Nanobody mutations against a Desulfovibrio piger glycosyltransferase family 2 protein

Target, possibly one domain of the protein: MPAISVLLPVYNAAHFIEKAITSILTQTMKNFEFIIINDGSTDSSGEILQKFAHKDIRIRLVQRPNKGLISTLNEGIALARSPFIARMDADDIRTPQSAKMSI

Starting nanobody: QVQLQESGGGLVQAGGSLRLSCAASGTTYSIDLSGWYRQAPGKEREFVATIYSDGGTFYADSVKGRFTISRDNAKNTVYLQMNSLKPEDTAVYYCAVALDDEDYPQYWGQGTQVTVSS

The site combines a helical patch of the target around H54, loop residues M1, K30, N31, D56, I57, R58 and R81, and R60 on a strand. The nanobody's L33, Y37, A96, A98 and W108 gather around target I57, its framework meets H54, and its Y52 and F58 lie against R60. Numbering runs sequentially along each chain, with no antibody scheme. Every structure and effect on binding here is computed, not measured. The baseline is the best design so far.

1. L33->Y/D100->G/Y104->F gives a large predicted loss. The variant has no reliable docked position. In the baseline, L33 packs against target I57, D100 hydrogen bonds to the M1 backbone, and Y104 rests on K30, N31 and R58. Tyrosine may crowd I57, and glycine has no side chain to bond with, but the effects cannot be separated.

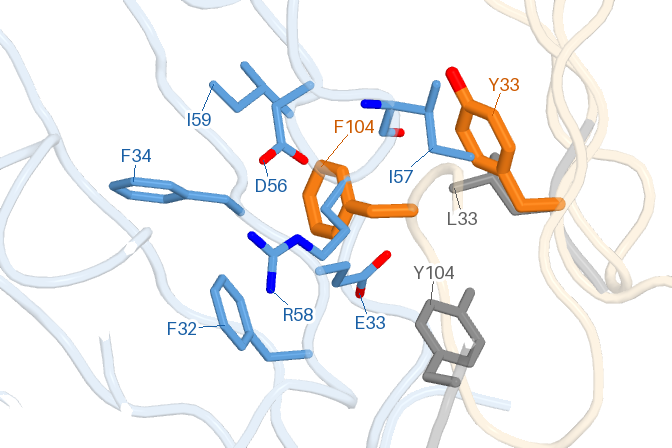
Y104->F and L33->Y overlaid on the baseline pose near target D56, I57 and R58, with old side chains gray, new ones orange and target residues blue. These views use one predicted model apiece and draw its polar contacts as dashes; only those that persist from model to model count as bonds in the text.

2. D32->W/L33->F/D54->N also brings a large predicted loss, with no convincing placement. D32 in CDR1 normally forms a salt bridge with target R81 and a hydrogen bond to the M1 backbone. Tryptophan cannot supply that charge, N54 removes another acid near R81, and an aromatic ring again replaces the leucine beside I57.

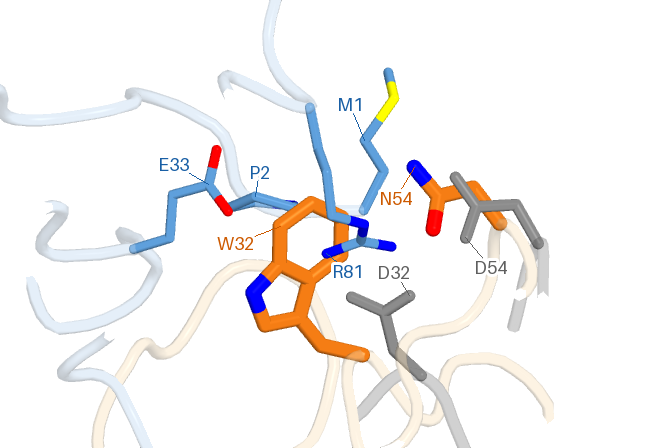
D32->W and D54->N overlaid on the baseline pose near target M1 and R81.

3. L33->V/E102->P/P105->D yields a predicted gain and becomes the baseline. V33 still packs against target I57, although the nanobody's A96 and W108 stop doing so. In CDR3, position 102 only grazes target N31 before and after, and 105 has no lasting contact. The contacts do not explain the gain; moving a proline might favor a better loop shape.

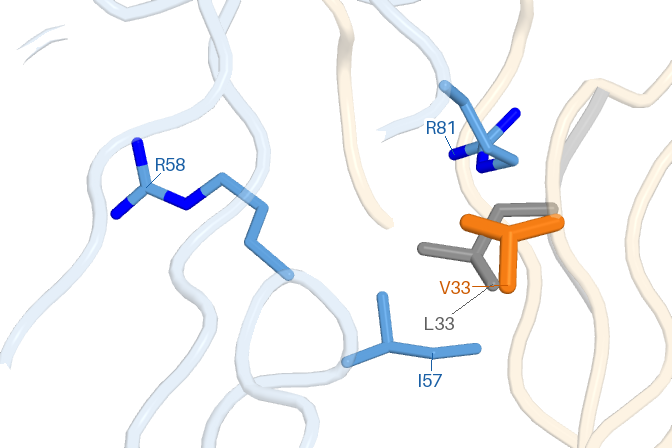
L33->V with target I57, R58 and R81.

4. With S34->A/G35->E/Y52->F, the predicted loss is large. No dependable complex emerges. Baseline Y52 lies against target R60 and R81 and hydrogen bonds to R60, which phenylalanine's ring cannot do in the same way. Positions 34 and 35 only brush target I57, but glutamate may put an unwelcome charge beside that hydrophobic residue.

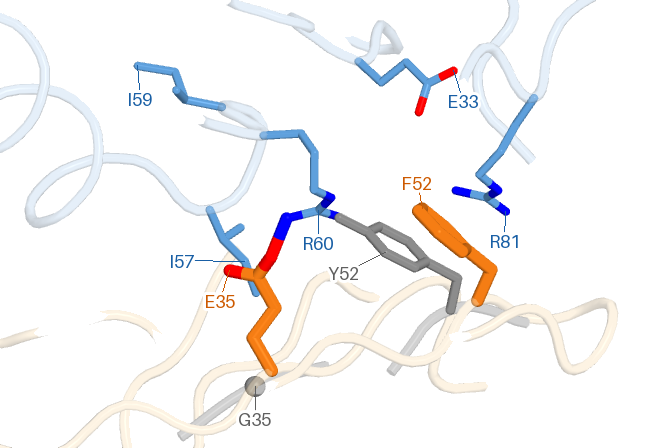
Y52->F and G35->E with target I57, R60 and R81.

5. G35->H/S53->D/A98->P produces a large predicted loss. The original residues make only glancing contacts, G35 and A98 with target I57 and S53 with R81, yet the variant finds no settled pose. Histidine may need more room than is available, or proline may distort the base of CDR3.

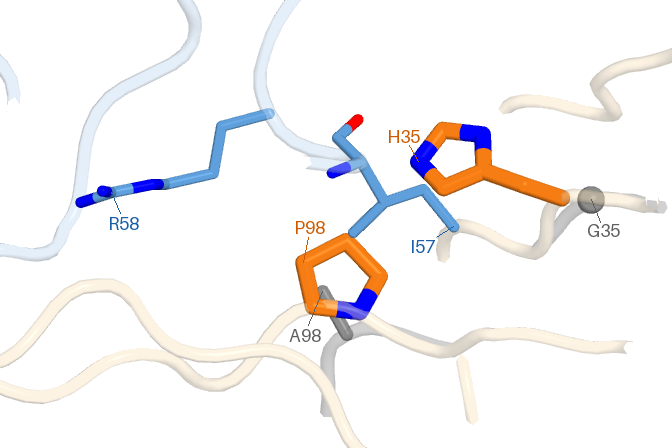
A98->P and G35->H overlaid on the baseline pose near target I57 and R58.

6. Y52->V/S53->W/D100->V comes out as a large predicted loss. Its placement is uncertain. The valines remove the ring that covers target R60 and R81 and the carboxylate that bonds to the M1 backbone, while tryptophan adds bulk near R81. Any of these could be responsible.

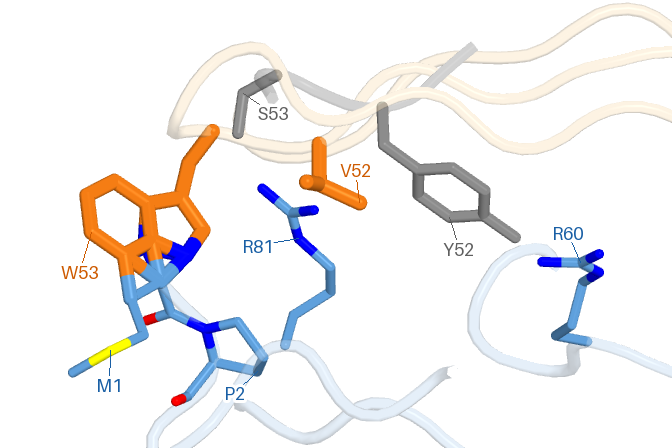
Y52->V and S53->W with target M1, R60 and R81.

7. For D32->I/D100->Q/D103->S, the result is a large predicted loss. The nanobody cannot be placed with confidence. D32 and D100 both bond to the target's M1 backbone in the baseline, D32 also pairs with R81, and D103 sits at the edge of K30. Stripping negative charge probably suits this basic surface poorly.

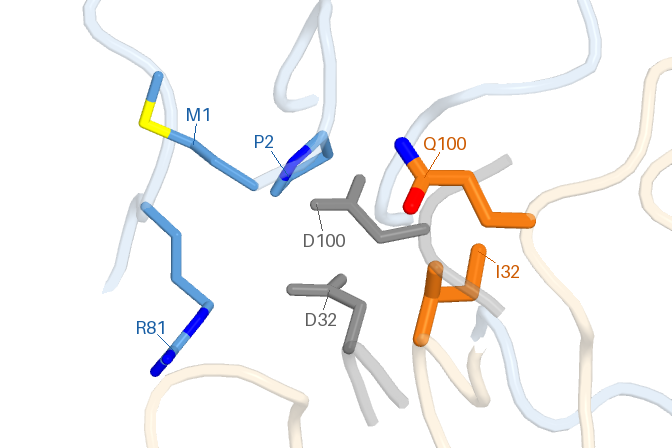
D32->I and D100->Q with target M1, P2 and R81.

8. Y52->W/F58->I leads to a large predicted loss. W52 still packs against target R60 but gives up tyrosine's hydrogen bond to it and the contact with R81. F58 had covered target R60, L61 and V62, whereas I58 only skims L61. CDR2 thus holds less of the target, though either mutation could dominate.

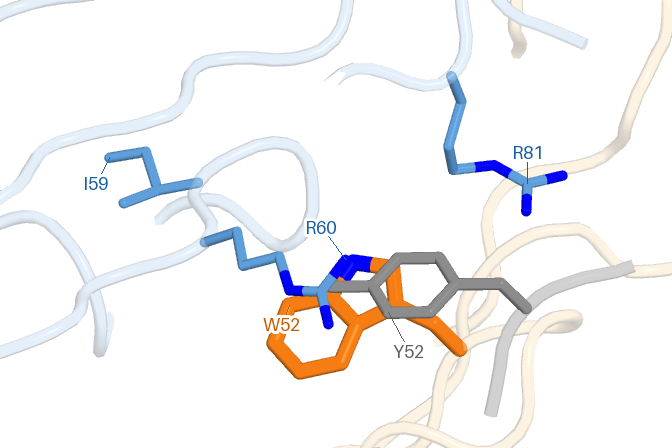
Y52->W with target I59, R60 and R81.

9. V33->L/Y52->E/Y104->T registers a large predicted loss, leaving no trustworthy pose. Leucine already packed on target I57 in the starting design, so suspicion falls more on the tyrosines. Baseline Y104 lies on target N31 and R58 and hydrogen bonds to R81. Glutamate at 52 complements R60 and R81 in charge but lacks a flat face for them to rest on.

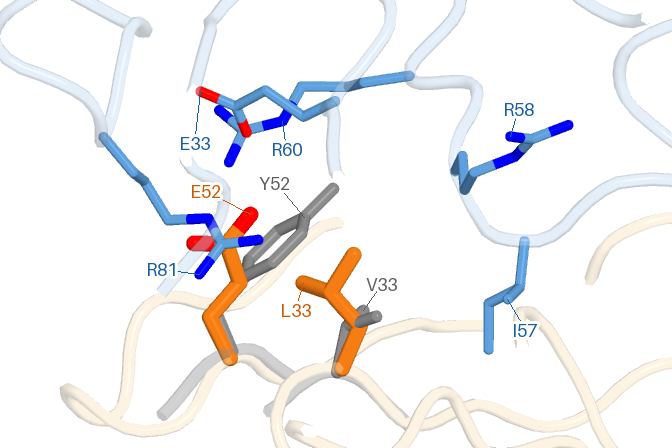
Y52->E and V33->L overlaid on the baseline pose near target I57, R60 and R81.

10. D32->Q/D101->S/Q106->S means a large predicted loss. No clear binding mode remains. Glutamine at 32 cannot form the salt bridge to target R81, and D101 was only a light contact for N31. Q106 had hydrogen bonded to target D56 and the I57 backbone, a reach that serine probably lacks.

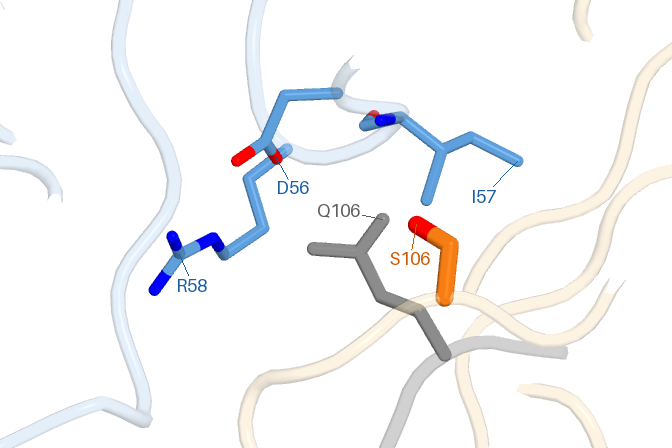
Q106->S overlaid on the baseline pose near target D56, I57 and R58.

11. G56->D delivers a predicted gain and is carried forward. The glycine in CDR2 had no persistent target contact, while the aspartate forms a salt bridge with target R60. As the only mutation, it earns the credit. The likely reason is that it adds a charged partner for R60 without replacing a residue that already holds the target.

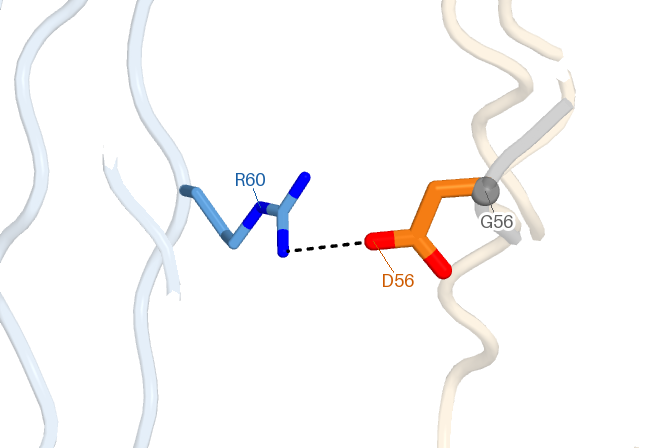
G56->D with target R60.

12. S53->G/A98->Y results in a predicted loss. Where alanine only grazed target I57, Y98 packs against target D56, I57 and R58 and hydrogen bonds to D56 and R58. G53 drops a faint contact with R81. The nanobody's Y37 gains contacts with A53 and I57, and its D54 pairs with R81, but D32 loses both M1 and R81. The larger ring may shift the nanobody, trading a useful anchor for less useful contacts.

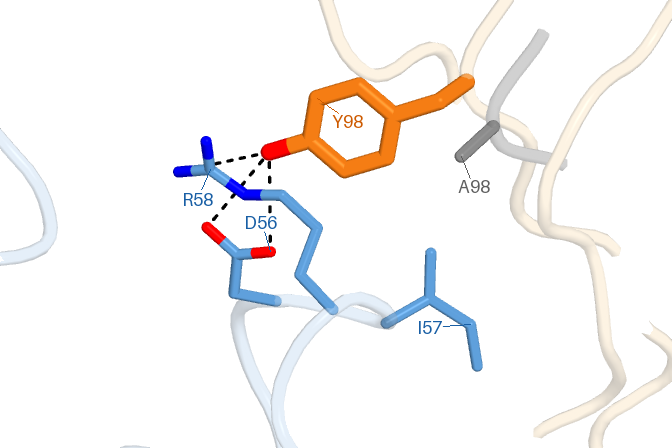
A98->Y with target D56, I57 and R58.

13. Y29->F/F58->N/Y104->S gives a predicted gain, making a new baseline. Position 29 stays off the target, N58 lets go of target R60, L61 and V62, and S104 exchanges tyrosine's contacts with P2, N31, R58 and R81 for a slight touch on K30. The nanobody's Y37 and T50 now pack on I57 and S53 bonds to R81, while hydrogen bonds from Y52 to R60, D100 to M1 and Q106 to target D56 disappear. Closer seating around I57 may compensate. Evidently neither F58 nor Y104 is indispensable, which points toward position 52 in variants 8 and 9.

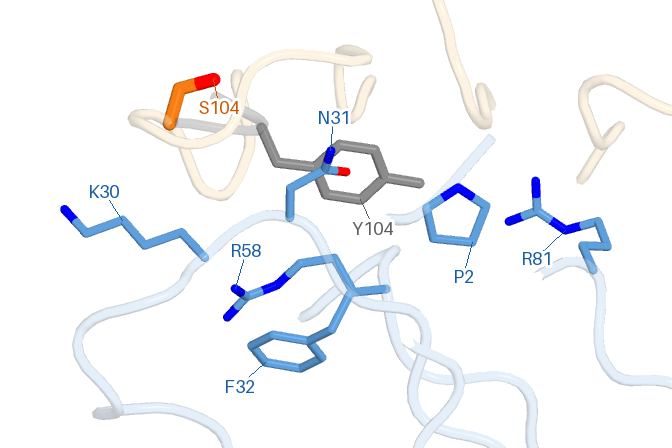
Y104->S with target K30, N31, R58 and R81.

14. A large predicted loss follows G35->M/D105->W/Q106->N. The complex is no longer well defined. In this baseline, D105 rests against target K30 and Q106 bonds to the backbone of K55 and I57. Tryptophan removes the charge beside the lysine, asparagine may fall short of that backbone, and methionine adds bulk near I57.

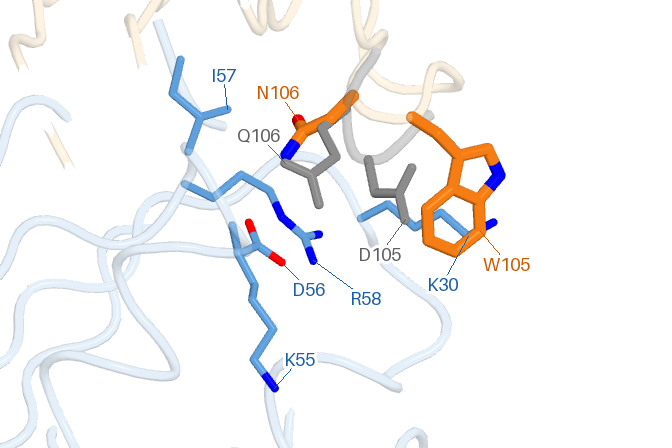
Q106->N and D105->W overlaid on the baseline pose near target K30, K55 and I57.

15. G35->R/S53->T/L99->I shows a large predicted loss, without a credible pose. S53 had been hydrogen bonding to target R81 and L99 brushing N31, and both replacements are fairly conservative. Arginine beside target I57 is more drastic. Every replacement of G35 has accompanied a large predicted loss, suggesting a tight space, although none comes alone.

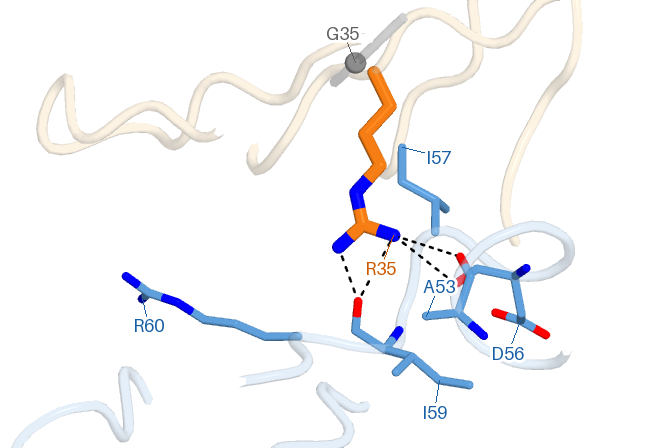
G35->R with target D56, I57 and R60.

16. S34->M/V97->I makes a predicted gain, and both mutations are kept. Each position touches target I57 only lightly, before and after. Elsewhere, D100 regains its hydrogen bond to the M1 backbone and packs on M1, and P102 settles against N31, while the nanobody's S53 and D54 lose contact with R81. The larger hydrophobic side chains may act indirectly, by supporting the loops.

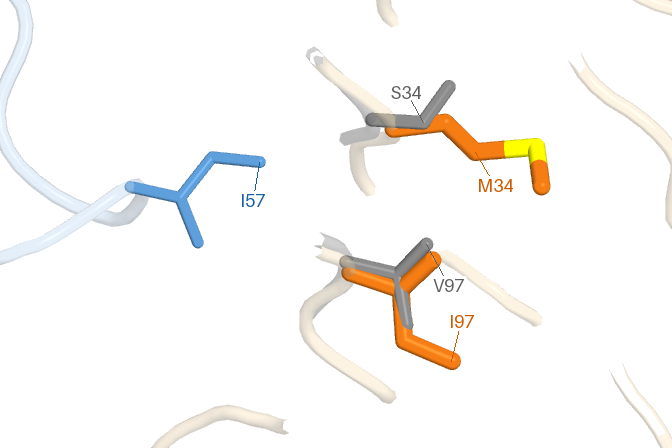
S34->M and V97->I with target I57.

Variant 16 is the best overall, a large predicted gain over the start with a confidently modelled interface. It carries Y29->F/L33->V/S34->M/G56->D/F58->N/V97->I/E102->P/Y104->S/P105->D.

Final nanobody: QVQLQESGGGLVQAGGSLRLSCAASGTTFSIDVMGWYRQAPGKEREFVATIYSDGDTNYADSVKGRFTISRDNAKNTVYLQMNSLKPEDTAVYYCAIALDDPDSDQYWGQGTQVTVSS

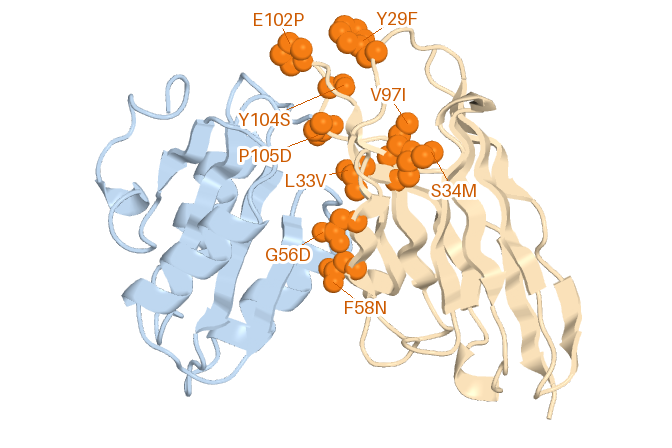
The final complex, with the target pale blue, the nanobody pale orange and side chains that differ from the start as orange spheres.

The predictions favor a snug, largely hydrophobic seat for target I57, made by the nanobody's V33, Y37, T50 and A96, with framework Y37, E46 and F47 meeting H54. Around this, they favor acids: D32 for target R81, D56 for R60, D100 for the M1 backbone and D105 beside K30. Tyrosine is preferred at 52, across both arginines, and glutamine at 106, reaching the backbone of K55 and I57. P102 adds packing on N31 and a backbone hydrogen bond with K30.

They disfavor aromatics at 33, any tested replacement of G35, Y52 or Q106, removing the acids at 32 and 100, and proline or tyrosine at 98. Small polar residues can serve at 58 and 104. Only G56->D is isolated, so the other preferences are inferences from mutations made together.